# Reshaping a nanobody against a DUF1064 protein

The target is a DUF1064 domain-containing protein found in metagenomes, and the sequence used here may be a single domain of it. The site is built mostly from strands and loops, with aromatic and other hydrophobic side chains alongside a few charged ones.

Target sequence: MRWTEEQYETFRKGREKRRPAPVKKRDGMNKTEAAYGEHLEMLKKAGEIVDYRFEPLKLRLADKTYYNPDYLVIYPGHFEIHEVKGFWRDDARLKIKVAAEMFPWFLFRAIQRDGKGWRYEEF

The starting binder, a 121-residue nanobody: QVQLQESGGGLVQAGGSLRLSCAASRSLSNVLVANWYRQPPGMQRELVATIRFLGSTKYADSVKGRFTISRDRARNTVYLQMNSLKPEDTGVYYCNALGQEPGSTMLDIYWGQGTQVTVSS

Folding the sequences together gives this model.
């Protein structure tokens, strides 16, 4: 689906009115997550994404088992969960795979530093 | 606390129609996506239909052309129009939504309790 310019501007303006100060570094945010947040901020200012949120929600996968995504990225026509990884732990990849099956209305991606840029893996 | 409540389920003959409603007990400030799931007897819950903030929709292949998801923002209600119902559409239908309570900075996923749909042959 393609947004009309009017629909896109209405959504952008509504979001700007509700815009809290951009998330600064928070307790528990590592350097790579912070750098990715700055990258997302650049994409938002350029109009390539609508918005992003750091640690926006907790996804329940099973009894007492949760996945806390690093970023929600809002595109005009879909949503993505971006998980910033410097190093994979066994349970992290498993949780993302389970979440991708349970919540198919998100596209899940792992994000790794790749030189001066970023490398993406889809699930 | 926001609660979702489904209604409109029931017993219907094959070929018939039902319209399910999913109402929020309070307005959510930002509803990014709402979904309908179903759980057939003895099976896992499966995604049926999705409607996103700007109105784009997506459907499971098994219901395309027969089911239509829609939303009335003023009533805080999401609908599922189910036409040409088949016995395999039988199950408990659940809605959920990703959104925010007024005044919250956190998104959350809100689930309804489910409504039974039974399609007889």
């Amino acid at each position: 689906m393609r947004w009309t310019e009017e629909q896109y501007e209405t959504f952008r303006k509504g979001r700007e009115k509700r815009r809290p100060a951009p998330v600064k570094k928070r307790d528990g945010m590592n350097k790579t997550e912070a750098a990715y947040g700055e990258h997302l901020e650049m994409l938002k200012k350029a109009g390539e994404i609508v918005d992003y949120r750091f640690e926006p929600l907790k996804l329940r996968l099973a009894d007492k088992t949760y996945y806390n995504p690093d970023y929600l990225v809002i595109y005009p026509g879909h949503f993505e969960i971006h998980e910033v990884k410097g190093f994979w732990r066994d349970d992290a990849r498993l949780k993302i795979k389970v979440a991708a099956e349970m919540f198919p209305w998100f596209l899940f991606r792992a994000i790794q530093r790749d030189g001066k840029g970023w490398r993406y893996e889809e699930f | 606390q926001v609660q979702l409540q489904e209604s409109g389920g029931g017993l219907v003959q094959a070929g018939g129609s039902l319209r399910l409603s999913c109402a929020a007990s309070r307005s959510l400030s930002n509803v990014l996506v709402a979904n309908w799931y179903r759980q057939p007897p003895g099976m896992q819950r499966e995604l049926v239909a999705t409607i996103r903030f700007l109105g784009s929709t997506k459907y499971a292949d098994s219901v395309k052309g027969r089911f239509t998801i829609s939303r009335d923002r003023a009533r805080n209600t999401v609908y599922l129009q189910m036409n040409s119902l088949k016995p395999e559409d039988t199950g408990v239908y659940y809605c959920n939504a990703l959104g925010q309570e007024p005044g919250s900075t956190m998104l959350d996923i809100y689930w309804g309790q489910g409504t039974q749909v039974t399609v007889s042959s």

Nothing here comes from the lab: the structures are predicted, and every change in binding is judged by computation. Numbering is sequential along each chain, with no antibody scheme, and residues are the binder's unless labelled as the target's.

At the start, V33, N35, Y37, L47, L98 and I109 gather around target W105. L32 and R52 rest against target F79, and L107 makes a backbone hydrogen bond with target P56. Each design adds several swaps to the parent, meaning the best design so far.

## L54→P and L98→K

With L54→P in CDR2 and L98→K in CDR3, the design ranks far worse than the start. The parent's L54 touches target W3, while L98 lies against target W105 and F106. The variant has no reliable pose, so the cause is an inference: proline restricts the loop, and lysine brings a charge among aromatic rings.

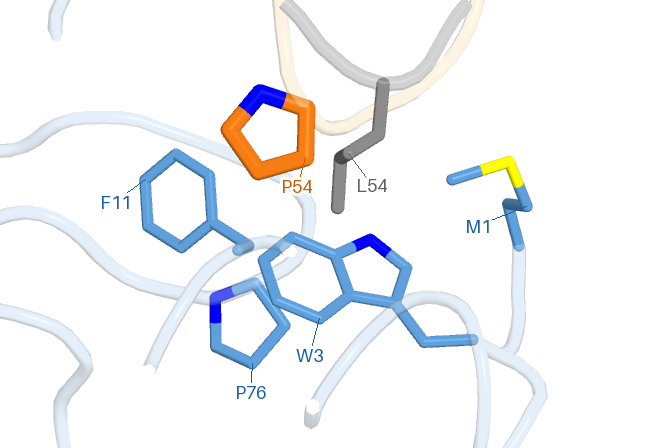
L54→P laid onto the parent's pose, with the old side chain gray, the new one orange, and target M1, W3, F11 and P76 blue. Here and below, any dashes link polar atoms that lie close in one sampled model; a bond that most other predictions lack is treated as absent in the text.

## S56→V, N96→R and T105→S

S56→V in CDR2, with N96→R and T105→S in CDR3, is predicted to be deleterious. The original residues only graze target G77, W105 and R53, respectively, and the variant cannot be placed with confidence. Arginine may crowd the tryptophan, but such faint contacts explain little.

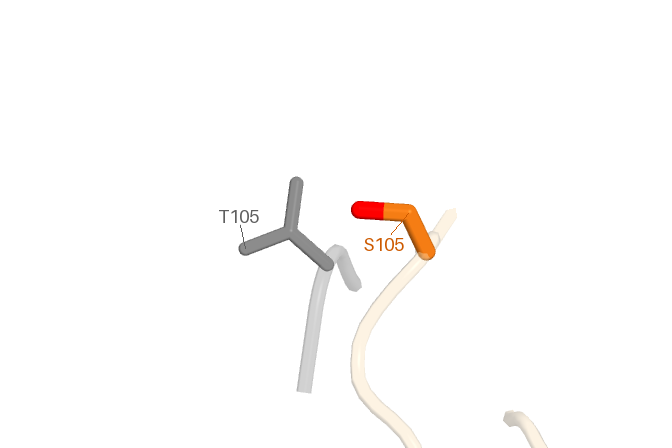
T105→S laid onto the parent's pose, with no target residue near enough to draw.

## N30→D, N35→R, F53→Y and M106→V

The combination of N30→D, N35→R, F53→Y and M106→V ranks worse. It alters contacts in all three CDRs: N30 hydrogen-bonds to target R18, while N35, F53 and M106 meet target W105, F11 and P56. No dependable pose emerges to show which matters, and the start remains the parent.

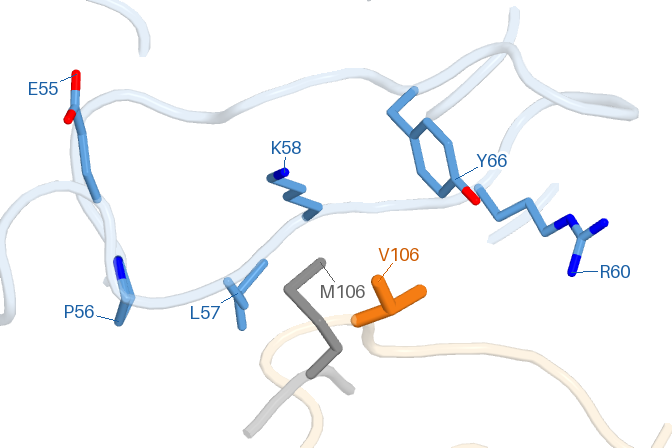
M106→V with target E55, P56, L57 and K58.

## R52→Y and F53→L

Together, R52→Y and F53→L in CDR2 rank far better. Where arginine meets only target F79, tyrosine lies along target G77, H78 and F79 and hydrogen-bonds to the backbone of target W105. L53 retains the contact with target F11, adds target W3 and F79, and forms a backbone hydrogen bond to that W3. Elsewhere, S56 bonds to the backbone of target G77, and L98 reaches target F79.

Tyrosine plausibly suits this spot because its ring covers a surface while its hydroxyl finds a polar partner, though the swaps share the credit. This design becomes the parent.

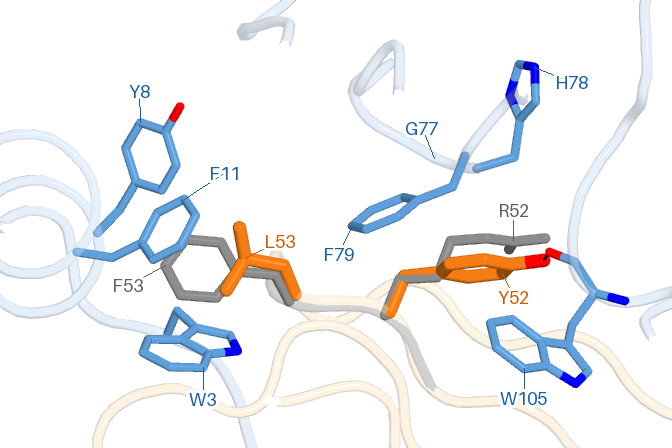
R52→Y and F53→L, with the old binder laid onto the new pose, among target W3, F11, G77, H78, F79 and W105.

## N30→M, S56→T and K58→Q

N30→M, S56→T and K58→Q are computed to be strongly unfavorable. In CDR1, M30 touches target F11 just as asparagine does. In CDR2, T56 stays against target G77 but loses the hydrogen bond, and Q58 gives up a faint contact with target G77 and H78. Framework residue Y37 also loses its bond to the backbone of target M102, and L53 leaves target F11. Threonine's extra methyl may turn its hydroxyl away from its partner.

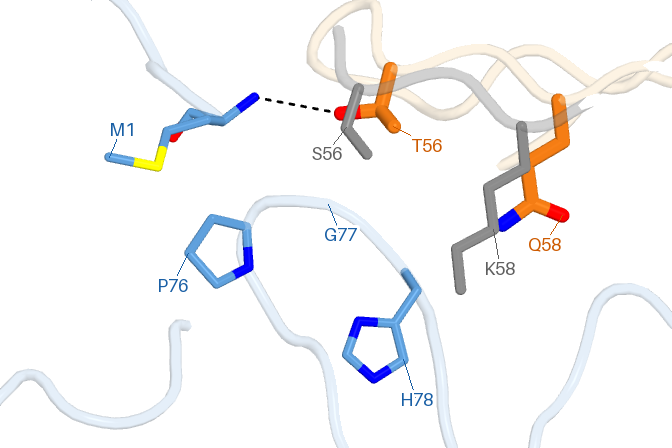
S56→T and K58→Q with target P76, G77 and H78.

## L32→Q, L54→I and L98→F

One leucine changes in each CDR with L32→Q, L54→I and L98→F, and the result ranks worse. Q32 keeps target F79 but drops target F11, I54 loses target Y8 and P76, and F98 holds target F79 and F106 without W105. The pose shifts, and although Y52 now leans on target W105, Y37 and L47 let go of it. Reduced hydrophobic coverage is a possible cause.

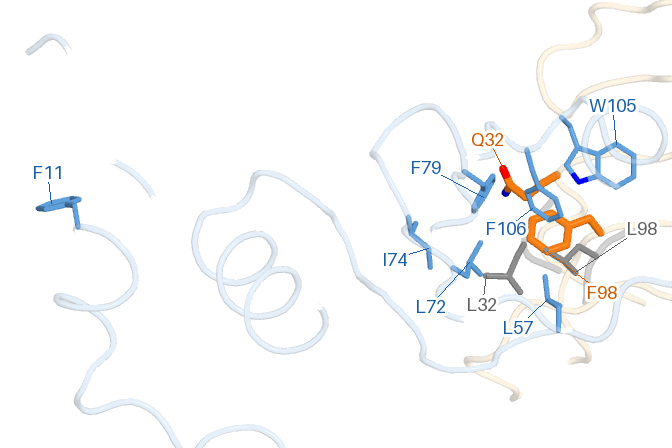
L98→F and L32→Q with target F11, F79, W105 and F106.

## N30→I, V31→F, T50→M and K58→Q

N30→I and V31→F in CDR1, plus T50→M and K58→Q in CDR2, rank far worse. I30 trades target F11 for target W3, gaining a backbone hydrogen bond. F31 and Q58 remain marginal, and M50 touches target W105 as threonine does. The cost may lie in the shifted pose, where L32, Y37 and L47 lose their respective contacts with target F11, M102 and W105.

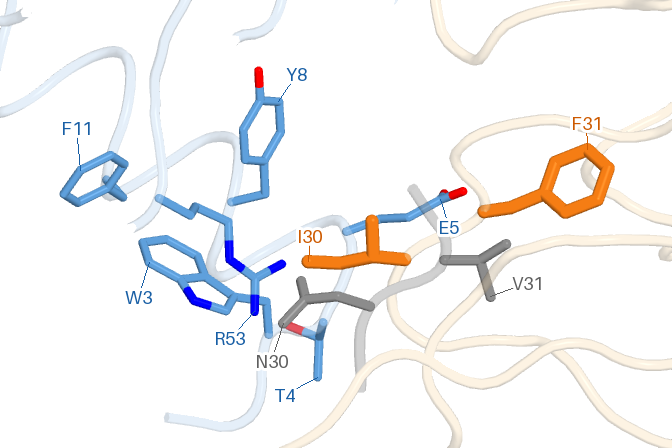
N30→I and V31→F with target W3, E5, Y8 and F11.

## L32→F, V33→I and D108→E

The set L32→F, V33→I and D108→E is predicted to be beneficial. In CDR1, F32 stays on target F79 and exchanges target F11 for I74. I33 keeps valine's contacts with target F79 and W105 and extends to target F106. Position 108, in CDR3, has no lasting contact either way.

The larger CDR1 side chains seem to fill the hydrophobic patch more fully, even though some contacts go, including Y37's bond to target M102 and L98's touch on target F79. All three swaps carry forward.

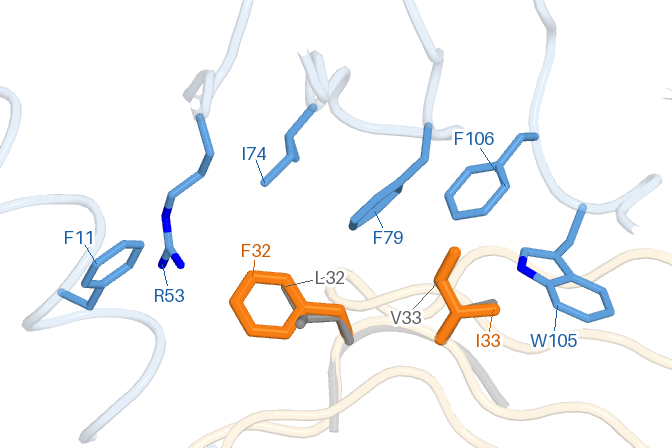
L32→F and V33→I with target I74, F79, W105 and F106.

## S27→G, F32→P, N96→G and L98→I

Against the new parent, S27→G, F32→P, N96→G and L98→I rank far worse. S27 and N96 have little or no contact to lose, but F32 covers target I74 and F79, and L98 meets target F106. The variant's pose is uncertain. Losing the ring probably hurts, and a proline and two glycines could also alter the loops' shapes.

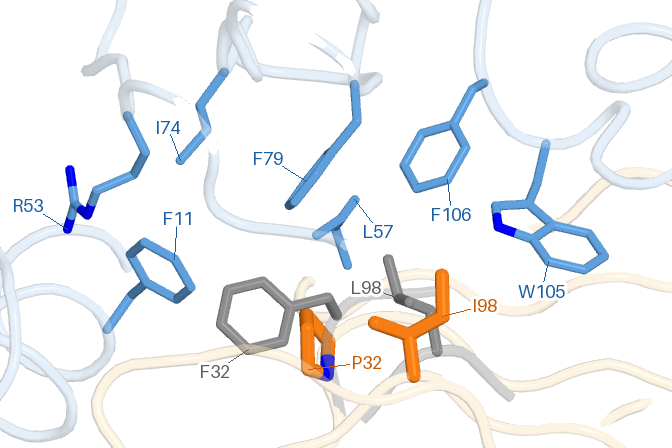
F32→P and L98→I with target I74, F79, W105 and F106.

## L28→Y and F32→Y

The CDR1 swaps L28→Y and F32→Y are predicted to be roughly neutral. Y32 covers target I74 and F79 as phenylalanine does, despite a shift in pose, while Y28 loses a glancing contact with target R2. T105 gains a backbone hydrogen bond to target R53. The added hydroxyl at 32 appears tolerated, and the parent stays.

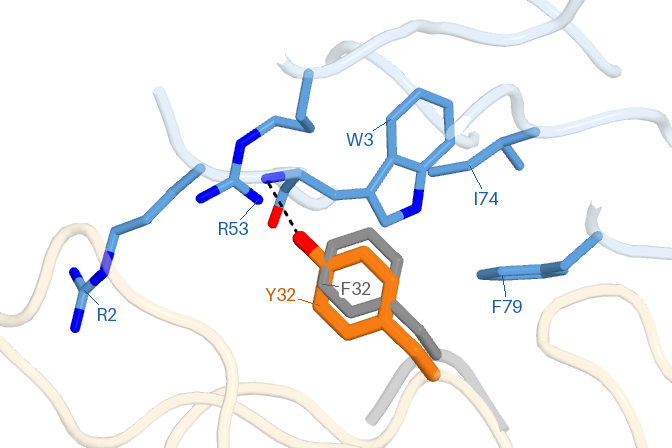
F32→Y with target R53, I74 and F79.

## L28→M, T105→Y and L107→R

A design carrying L28→M, T105→Y and L107→R is computed to be highly unfavorable. In CDR3, L107 rests on target P56 and bonds to its backbone, whereas R107 does neither and sits near the like charge of target R53. Y105 reaches target P20, and M28 has no stable partner. The pose moves, taking M106 off target P56 and L57 and F32 off target I74. Charge repulsion may contribute.

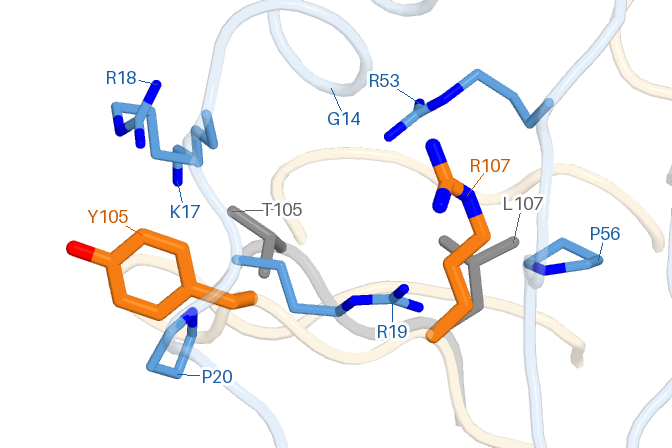
L107→R and T105→Y, with the old binder laid onto the new pose, near target P20, R53 and P56.

## L28→I, L54→W and L98→N

L28→I, L54→W and L98→N rank far worse. L28 is peripheral in the parent, but L54 sits against target Y8 and P76, and L98 against target F106. With no trustworthy pose, one can only suggest that tryptophan is too bulky or asparagine too polar for these surroundings.

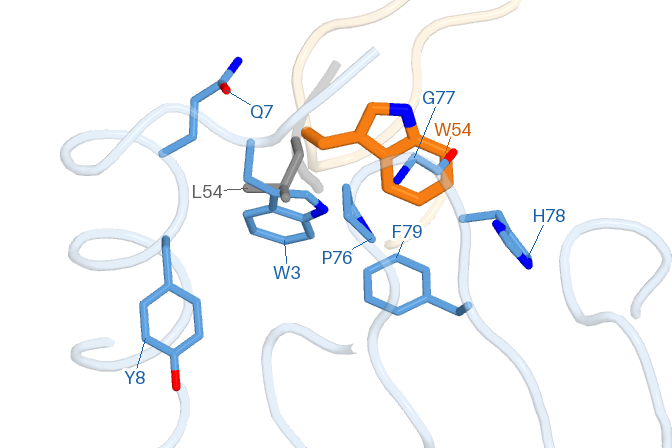
L54→W with target W3, Y8 and P76.

## N30→T, Y52→I and S56→R

The prediction for N30→T, Y52→I and S56→R is strongly deleterious. I52 touches target G77 and F79 but loses target H78, and it has no hydroxyl for the backbone of target W105. R56 remains beside target G77 without serine's hydrogen bond. T30 leaves target W3, and L53 leaves target F79. The missing CDR2 hydrogen bonds are a likely part of the cost.

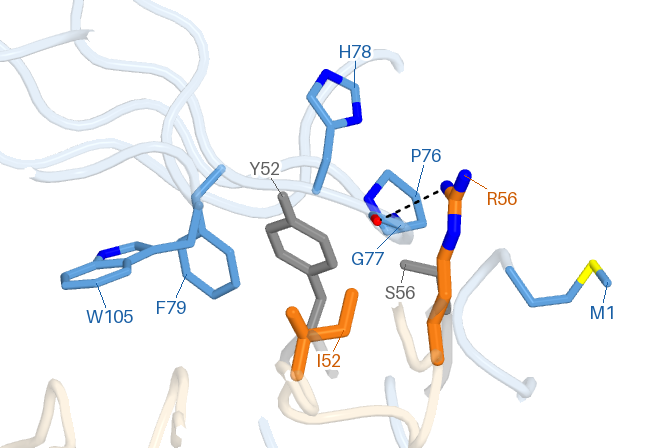
Y52→I and S56→R with target G77, H78, F79 and W105.

## S27→F, L28→P and L107→V

With S27→F, L28→P and L107→V, the design ranks far worse. Neither new CDR1 residue engages the target. V107 preserves the backbone bond to target P56, while its packing moves to target L57. Farther off, F32, I33 and L53 lose target I74, F106 and F79, respectively, perhaps because proline reshapes CDR1.

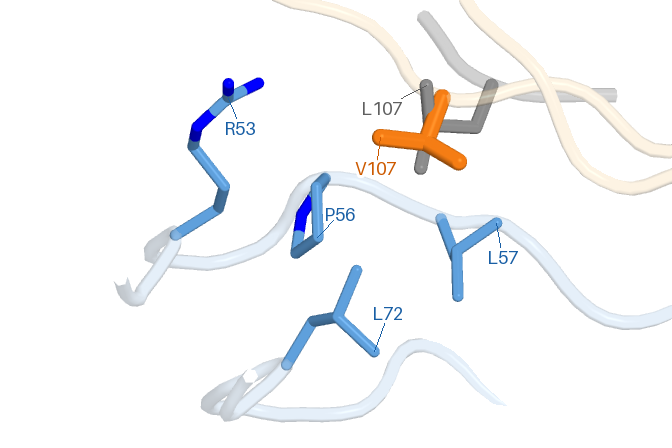
L107→V with target R53, P56, L57 and L72.

## N30→I, A34→S, G99→A and T105→D

N30→I and A34→S in CDR1, with G99→A and T105→D in CDR3, rank better. The contacts do not explain why. I30 loses asparagine's contact with target W3, positions 34 and 99 stay out of the interface, and D105 only brushes target R53, as threonine does. Alanine might stiffen CDR3, or aspartate might complement the arginine's charge. All four swaps enter the parent.

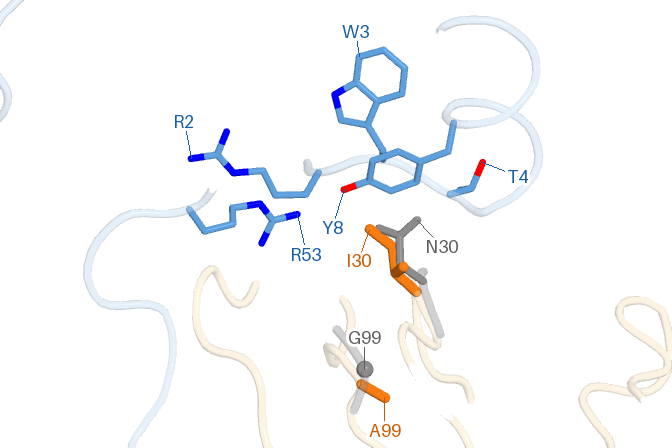
N30→I and G99→A with target R2, W3, Y8 and R53.

## L54→P, G103→S, L107→I and I109→G

Combining L54→P, G103→S, L107→I and I109→G is computed to be very unfavorable. In the parent, L54 touches target P76, L107 bonds to target P56, and I109 lies against target F103 and W105, while G103 makes no regular contact. The variant cannot be reliably placed. Glycine removes a hydrophobic CDR3 side chain, and proline may distort CDR2.

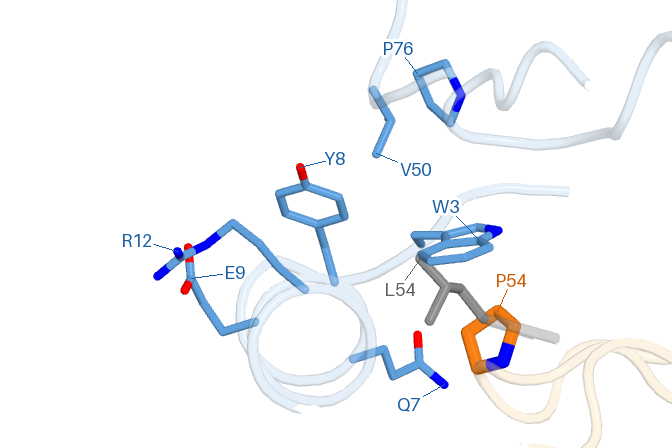
L54→P with target W3, Y8 and P76.

## F32→W, I33→V and N35→S

Three CDR1 swaps, F32→W, I33→V and N35→S, rank far worse. W32 keeps target F79 but reaches target L57 and L72 in place of I74. V33 retains only target W105, to which S35 now hydrogen-bonds. The pose shifts, creating new CDR3 contacts but parting L47, Y52 and Q100 from target P104, H78 and R53. The bigger ring may displace the binder, while valine covers less of the patch.

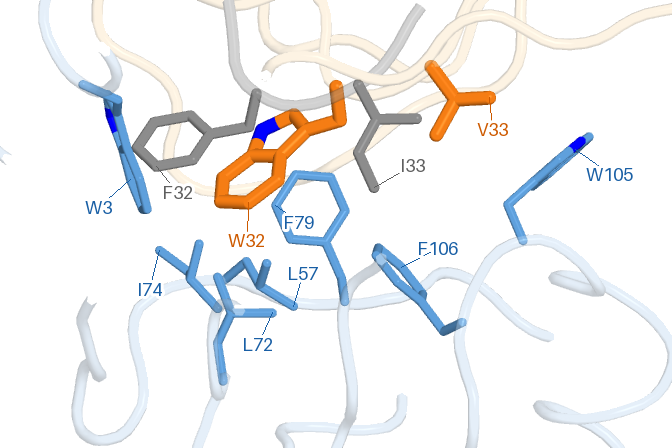
F32→W and I33→V with target L57, L72, I74, F79 and W105.

## F32→L, Y52→R, L53→F and M106→E

F32→L, Y52→R and L53→F restore starting residues, and together with M106→E they rank far worse. L32 loses target I74, R52 merely skims target G77, and F53 lacks leucine's contacts with target Y8 and F79. E106 comes off target P56 and L57, and L107's backbone bond goes too. This fits the earlier gains in CDR1 and CDR2, though placing a charge at a hydrophobic CDR3 contact may also matter.

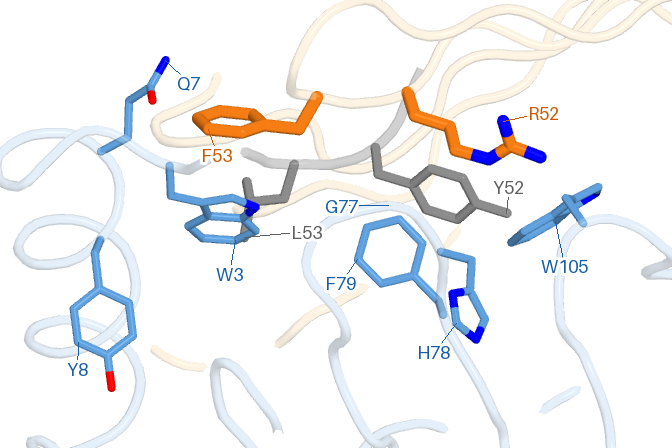
L53→F and Y52→R with target Y8, G77, H78, F79 and W105.

## The resulting design

The best design carries N30→I, L32→F, V33→I, A34→S, R52→Y, F53→L, G99→A, T105→D and D108→E. It ranks far better than the start, and its interface is predicted with confidence.

Final sequence: QVQLQESGGGLVQAGGSLRLSCAASRSLSIVFISNWYRQPPGMQRELVATIYLLGSTKYADSVKGRFTISRDRARNTVYLQMNSLKPEDTGVYYCNALAQEPGSDMLEIYWGQGTQVTVSS

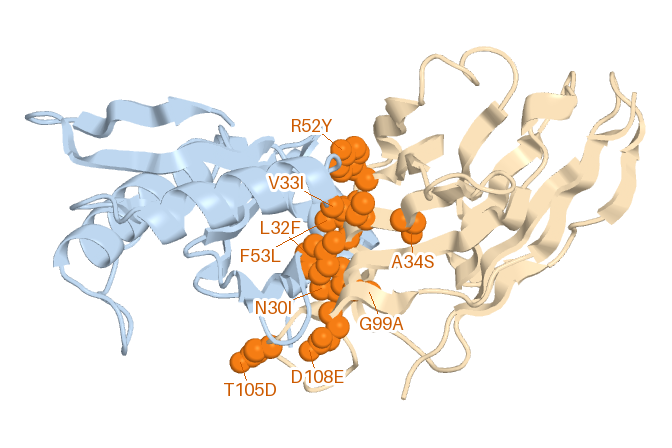
The whole final complex, with the target pale blue, the binder pale orange, and side chains that differ from the start as orange spheres.

## What this target wants

The predictions favor close hydrophobic coverage of target F79, W105 and F106. In CDR1, that means phenylalanine or tyrosine at 32 and isoleucine at 33. N35, framework Y37 and L47, and CDR3's I109 surround target W105, while leucine at 98 meets target F106.

In CDR2, they favor tyrosine at 52 and serine at 56, both hydrogen-bonded to the target's backbone, with leucines at 53 and 54. In CDR3, the preferred arrangement has M106 against target P56 and L57, L107 bonded to the backbone of target P56, and Q100 bonded to target R53.

Designs rank lower when they put proline at 28, 32 or 54, introduce a charge at 35, 96, 98, 106 or 107, or replace L54, S56 or L98 with any alternative tried. Because swaps always come in groups, these are patterns rather than verdicts on single residues: N30→I appears in both a far worse design and the best one.